User: A tryptophan in a loop, beside strands rich in serine and tyrosine, marks this site on a putative lipoprotein from Prevotella.

The target is MKNLFLLAFVILLSCSNKEQNYISIEQTMSDNPISLALDNDTVKYMDIPLAFLMSKTSSKRVVLSSSTYLCASDYTCAPHAWDFNGALFFNVNGKIVRTSDIEGLREMDKQQRKVLVYIRYQCFTPEFQKIVKSSIKLPQKSGIVKIGSVQELKKNNKELIENLLKHDSICFSFDYKDDFNEYCVGYVYLPVSVK

The starting minibinder, of 79 residues, is MDKDKSRWFRDPIRLVKEFGLELDDLSDEHRALMGGKTPEEVLEEAEKTKDPEKQEKILEDLAKVIYAFLKIIAKMLNQ

How do they meet?

Advisor: Binder helix 1 lies against the strands and reaches that tryptophan, target Trp82, while helix 4 covers target Leu70 and nearby loops. All structures and outcomes here come from prediction rather than experiment.

User: Taking the best design so far as the parent sequence each time, what does Phe9Ile/Asp11Glu/Ala74Phe do?

Advisor: It is strongly disfavored by the calculation. In the parent sequence, binder Phe9 rests on target Trp82, binder Asp11 hydrogen-bonds to target Ser66 and Ser173, and binder Ala74 touches target Leu70. The mutant cannot be placed reliably, so which replacement does the harm is unclear.

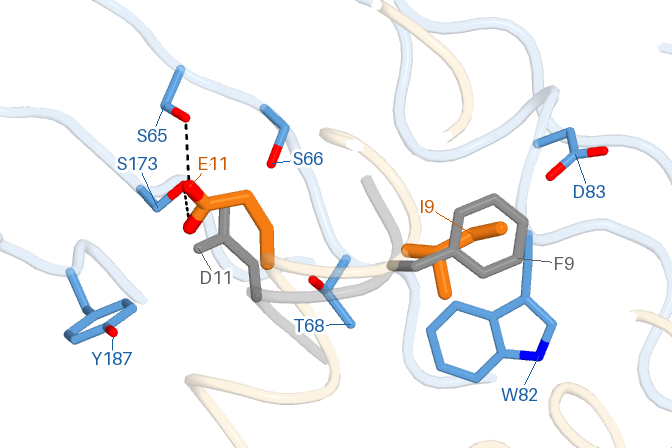
Asp11Glu and Phe9Ile near target Ser66, Trp82 and Ser173, with old side chains gray, new ones orange and target residues blue. The close-ups each come from a single predicted structure, whose polar contacts are dashed; the discussion ignores those that don't recur across predictions.

User: And Asp11Ser alone?

Advisor: That mutant is inferior by the score. Serine keeps the hydrogen bond to target Ser66 but loses Ser173, probably because it is too short to span both.

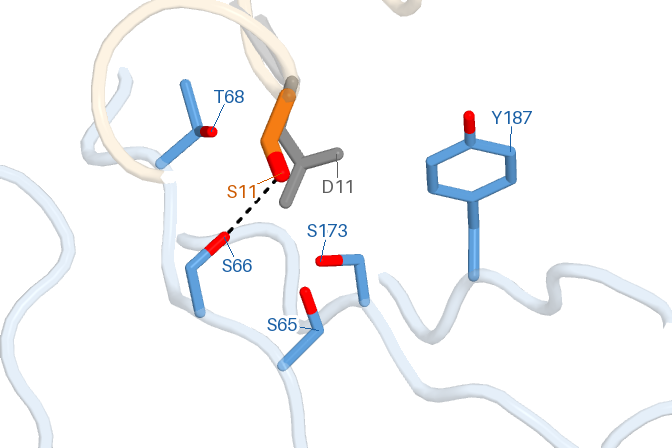
Asp11Ser beside target Ser66 and Ser173.

User: What about Pro12Asn/Phe19His/Leu77Glu?

Advisor: The modelled interface improves, and this becomes the parent sequence. Binder Asn12 hydrogen-bonds to target Thr68, which proline only grazes. Binder His19 gives up target Ala8 and brushes Tyr189, while binder Glu77 trades several faint contacts for packing against that tyrosine. The binder shifts, and its Asp2 and Asp4 form salt bridges with target Arg98. Better polar pairing may explain the gain, though no replacement is isolated.

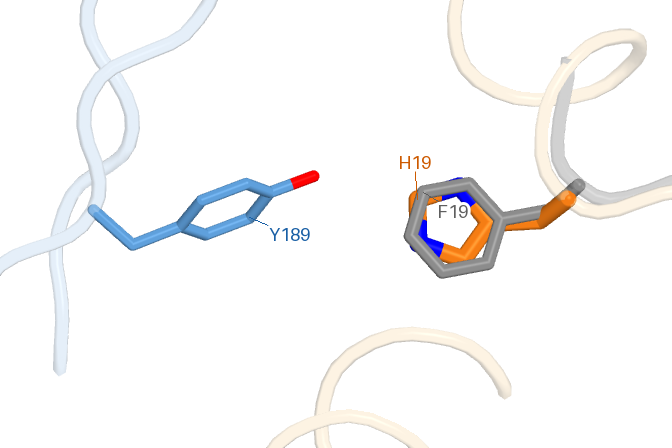
Phe19His near target Tyr189, with the old binder laid onto the mutant's pose.

User: How does Asp4Ile/Ala63Phe/Lys71Leu fare?

Advisor: It is predicted to be severely damaging. Binder Ile4 touches target Ser100 but lacks aspartate's hydrogen bond to it and the salt bridge to target Arg98. Binder position 71 exchanges a salt bridge with target Asp74 for contact with target Leu70, and binder Phe63, like alanine, meets target Trp82. The pose moves, and the lost charge pairs are a plausible cost.

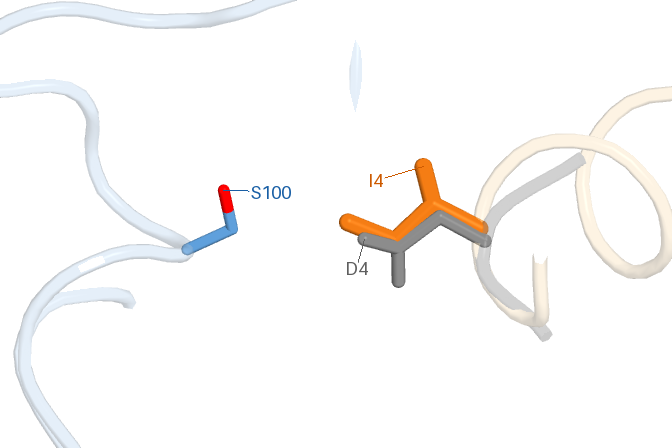
Asp4Ile near target Ser100, with the old binder laid onto the mutant's pose.

User: What happens with Asn12Asp/Arg14Glu/Lys71Tyr?

Advisor: The modelled interface deteriorates sharply, leaving no dependable pose. The original residues contact target Thr68, Val185 and Asp74, respectively. Each replacement makes the binder more negative, which may sit badly near target Asp74 and Asp175.

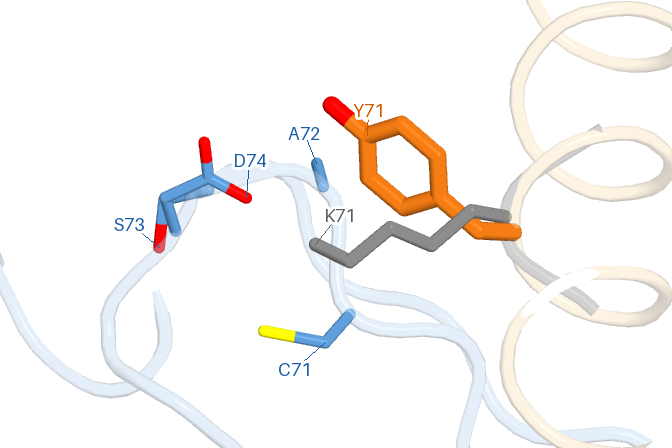
Lys71Tyr near target Ser73 and Asp74, with the mutant laid onto the earlier pose.

User: And Asp4Asn/Lys64Ser/Leu70Gln?

Advisor: This is computed to be highly unfavorable. Binder Asn4 loses aspartate's hold on target Ala87, Arg98 and Ser100 despite its similar size, suggesting that charge matters. Binder position 64 has no lasting contact either way, and binder Gln70 keeps target Leu70 but loses Thr68, so the blame may be shared.

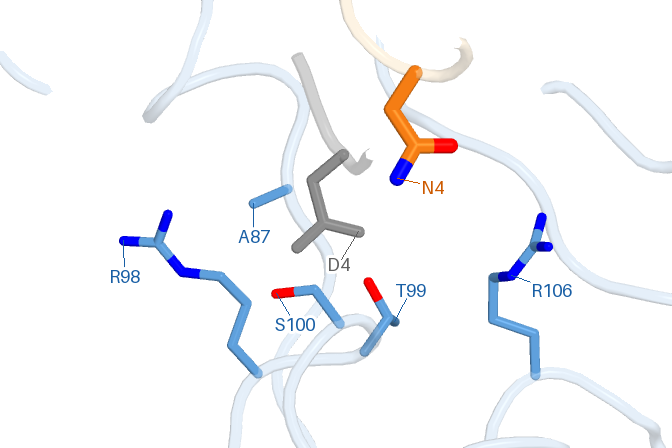
Asp4Asn with target Ala87, Arg98 and Ser100.

User: What does Glu56Tyr do?

Advisor: It is predicted to be tolerated, with little change, and is not carried forward. Either side chain lies against target Trp82. Packing gained elsewhere may offset a lost salt bridge between binder Lys5 and target Asp83.

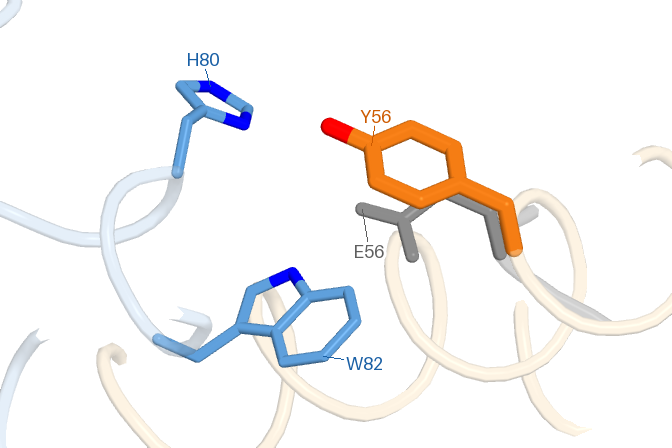
Glu56Tyr beside target His80 and Trp82.

User: How about Asp4Leu/Trp8Phe/Asn78Tyr?

Advisor: The calculation disfavors it. Binder Leu4 touches target Ser100 and Arg106 but cannot pair with Arg98. Binder Phe8 still covers target Gly86, yet lacks the ring NH that tryptophan offers to the backbone of target Ser67. The pose shifts, and a new contact between binder Tyr78 and target His167 apparently fails to compensate.

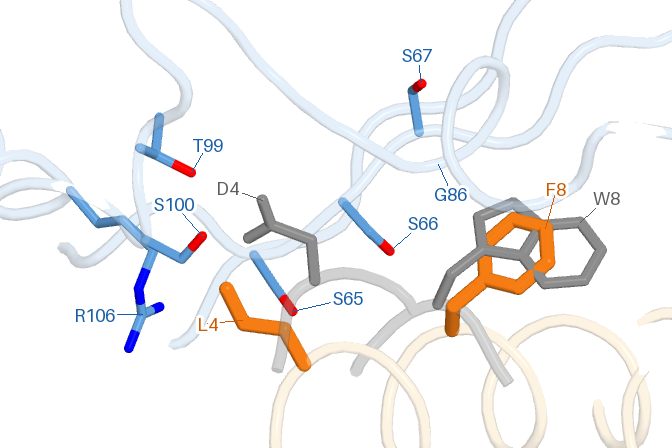
Trp8Phe and Asp4Leu with target Ser67, Gly86, Ser100 and Arg106.

User: And Ala74Tyr?

Advisor: This single replacement is predicted to be advantageous and joins the parent sequence. Alanine scarcely reaches target Leu70, whereas tyrosine lies against target Leu70, Cys71 and Ala72 and hydrogen-bonds to the backbone of His167. A longer side chain with a polar tip seems to fill unused space.

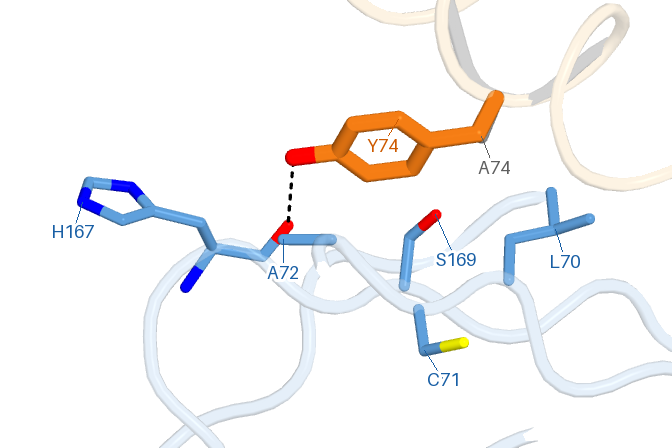
Ala74Tyr among target Leu70, Cys71, Ala72 and His167.

User: What comes of Glu56Lys?

Advisor: It is about level by the score, so the parent sequence stands. Lysine gives up glutamate's contact with target Trp82 and only skims His80, which suggests that this position contributes little.

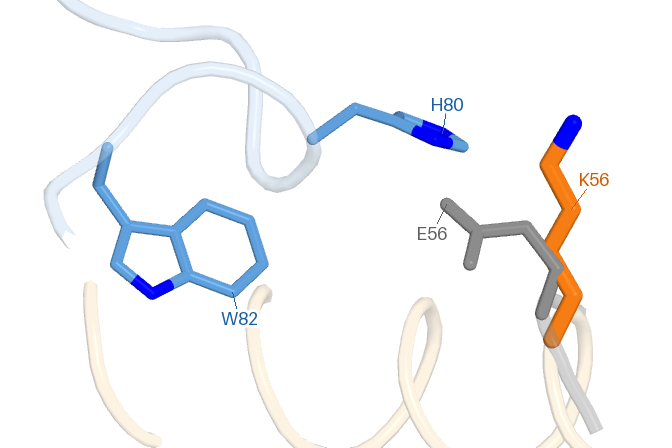
Glu56Lys beside target His80 and Trp82.

User: What about Leu15Phe/Glu18Lys/Leu70Met?

Advisor: The combination is computed to be unfavorable. Binder Phe15 adds contact with target Tyr189 and a backbone hydrogen bond to Tyr187. Binder Lys18 swaps a hydrogen bond to target Tyr187 for a salt bridge with target Glu19, and binder Met70 keeps leucine's partners. Some helix 4 packing on target Leu70, Cys71 and Pro79 disappears, but these mixed changes do not clearly explain the result.

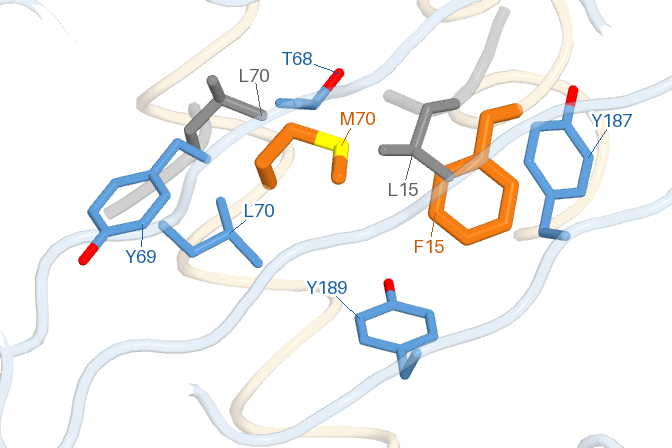
Leu15Phe and Leu70Met with target Thr68, Leu70, Tyr187 and Tyr189.

User: And Leu59Met?

Advisor: The modelled interface is essentially unchanged, and the replacement is not kept. Leucine only brushes target Trp82 and methionine finds no stable partner, so little seems at stake.

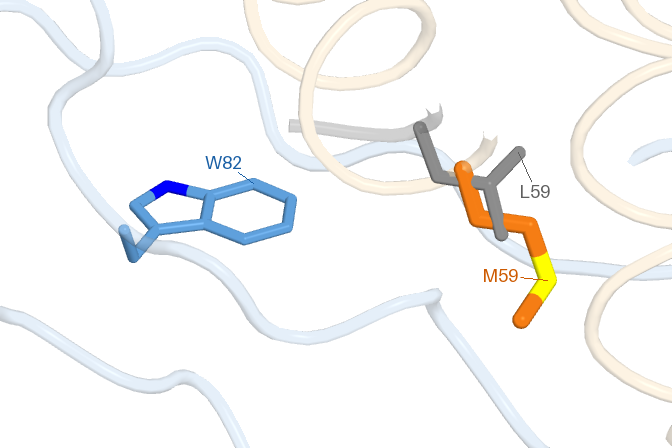
Leu59Met near target Trp82.

User: How does Ala63Met/Leu70Asn/Tyr74Lys compare?

Advisor: It is superior by the score and becomes the parent sequence. Binder Lys74 retains tyrosine's contacts with target Leu70, Ala72 and the His167 backbone; it loses target Cys71 but touches Asp168 and hydrogen-bonds to Ser169. Binder Asn70 keeps target Leu70 without Thr68, and binder Met63 leaves target Trp82. Lysine's reach and hydrogen bonding are a plausible source of the gain, although the replacements arrive together.

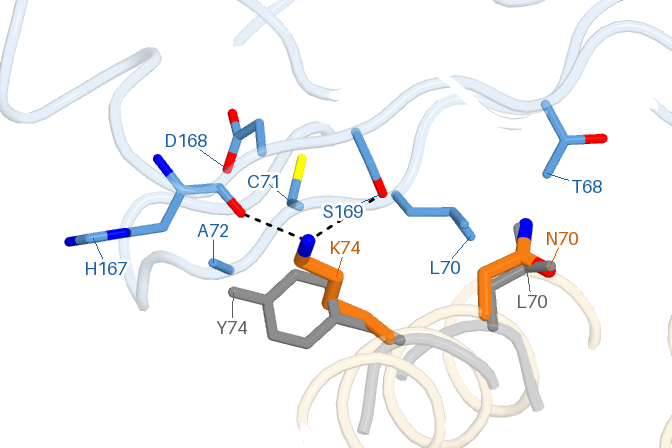
Tyr74Lys and Leu70Asn with target Leu70, His167, Asp168 and Ser169.

User: What does Leu15Tyr do?

Advisor: It is far inferior by the score. Tyrosine keeps target Cys171 and Tyr187 but loses Thr68, and further along the helix, binder Asp4 loses hydrogen bonds to target Thr99 and the Ser100 backbone. The ring may be too bulky for helix 1 to seat properly, which would also fit the earlier Leu15Phe mutant.

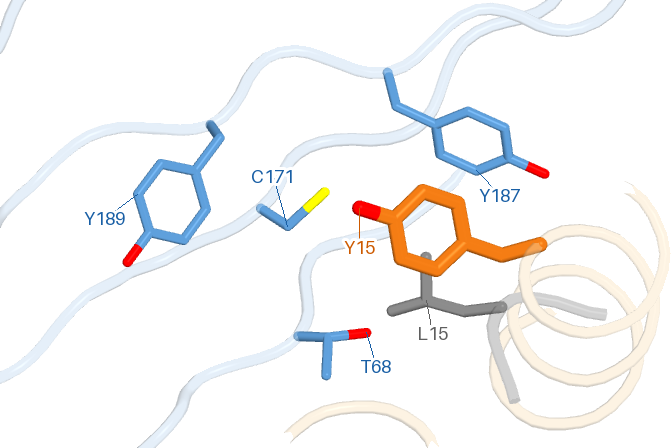
Leu15Tyr among target Thr68, Cys171 and Tyr187.

User: And Tyr67Thr?

Advisor: The calculation neither favors nor disfavors it, and tyrosine stays. Threonine loses the ring's packing against target Pro79 and just grazes Cys77, so that packing appears dispensable.

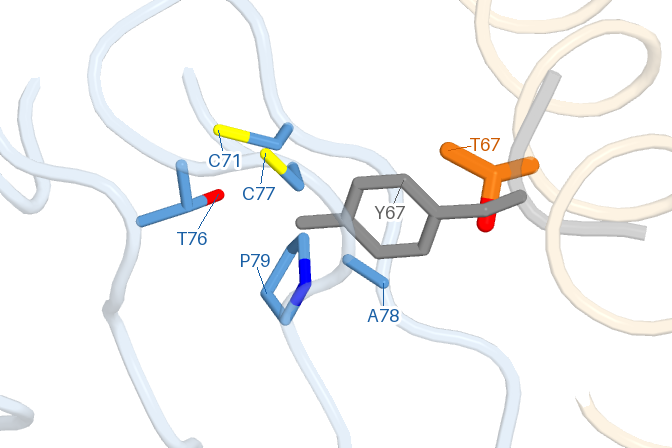
Tyr67Thr near target Cys77 and Pro79.

User: What happens with Asn12His/Met63Leu/Asn70Arg?

Advisor: This mutant is predicted to be very damaging. The local contacts do not explain it: binder His12 keeps the hydrogen bond to target Thr68, binder Leu63 gains target Pro79 and Trp82, and binder Arg70 adds target Thr68 and the Tyr69 backbone. The cost may lie elsewhere, as binder Trp8 loses its bond to target Ser67 and binder Leu15 leaves target Cys171.

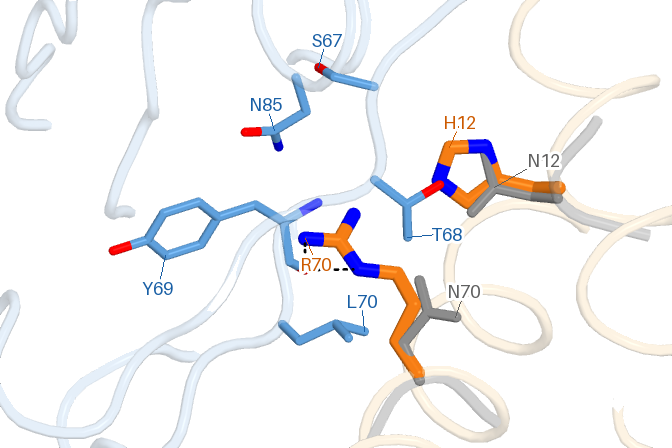
Asn70Arg and Asn12His with target Thr68, Tyr69 and Leu70.

User: How about Asn12Ile/Lys64Arg/Glu77Gln?

Advisor: The modelled interface deteriorates. Binder Gln77 preserves the hydrogen bond to target Ser169, and binder Arg64 hardly reaches target Pro79. Binder Ile12 still touches target Thr68 but cannot hydrogen-bond to it, making that replacement the likeliest cause.

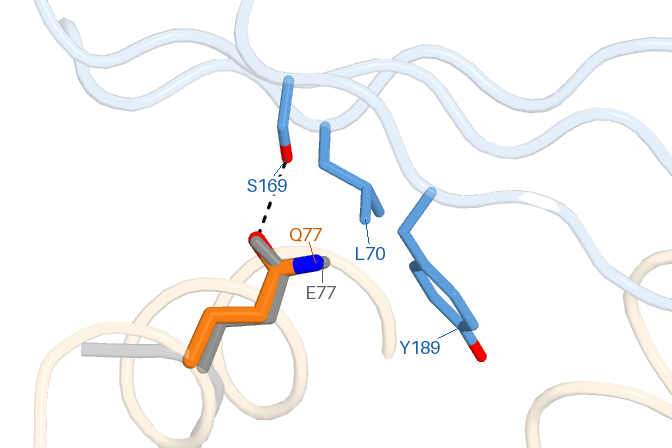
Glu77Gln near target Leu70, Ser169 and Tyr189.

User: Which design is best overall?

Advisor: The one carrying Pro12Asn/Phe19His/Ala63Met/Leu70Asn/Ala74Lys/Leu77Glu is far superior to the start by the score, and its interface is predicted with confidence.

Its sequence is MDKDKSRWFRDNIRLVKEHGLELDDLSDEHRALMGGKTPEEVLEEAEKTKDPEKQEKILEDLMKVIYAFNKIIKKMENQ

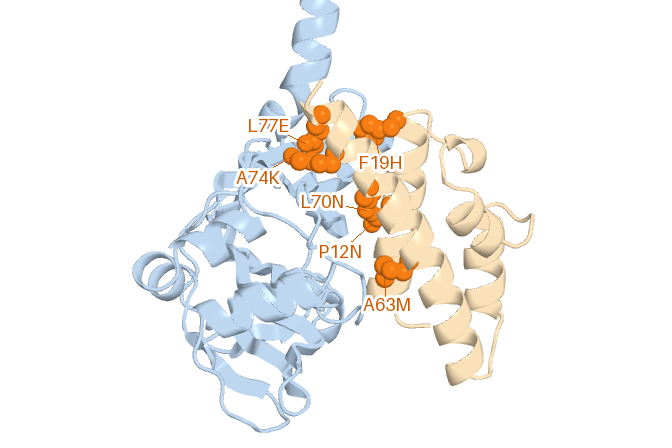
The whole final complex, with the target pale blue, the binder pale orange and side chains that differ from the start as orange spheres.

User: What does this target want from a binder?

Advisor: On binder helix 1, the predictions favor closely matched polar groups: aspartate at 4 for target Arg98, Thr99 and Ser100, tryptophan at 8 for the target Ser67 backbone, aspartate at 11 for target Ser65, Ser66 and Ser173, and asparagine at 12 for target Thr68. At 15 they favor leucine against target Thr68, Cys171 and Tyr187.

On helix 4, they favor packing around target Leu70, a long hydrogen-bond donor at 74 reaching the target His167 backbone, lysine at 71 for the loop around target Ser73, and a polar side chain at 77 for target Ser169. Single replacements support binder positions 11, 15 and 74; the rest is inferred from combined ones.

The calculations argue against removing the charge at binder position 4 or 71, shortening 11, or putting an aromatic ring at 15. Replacements facing target Trp82 or Pro79 show little predicted benefit, and extra contacts seem a poor trade when they cost helix 1 its hydrogen bonds.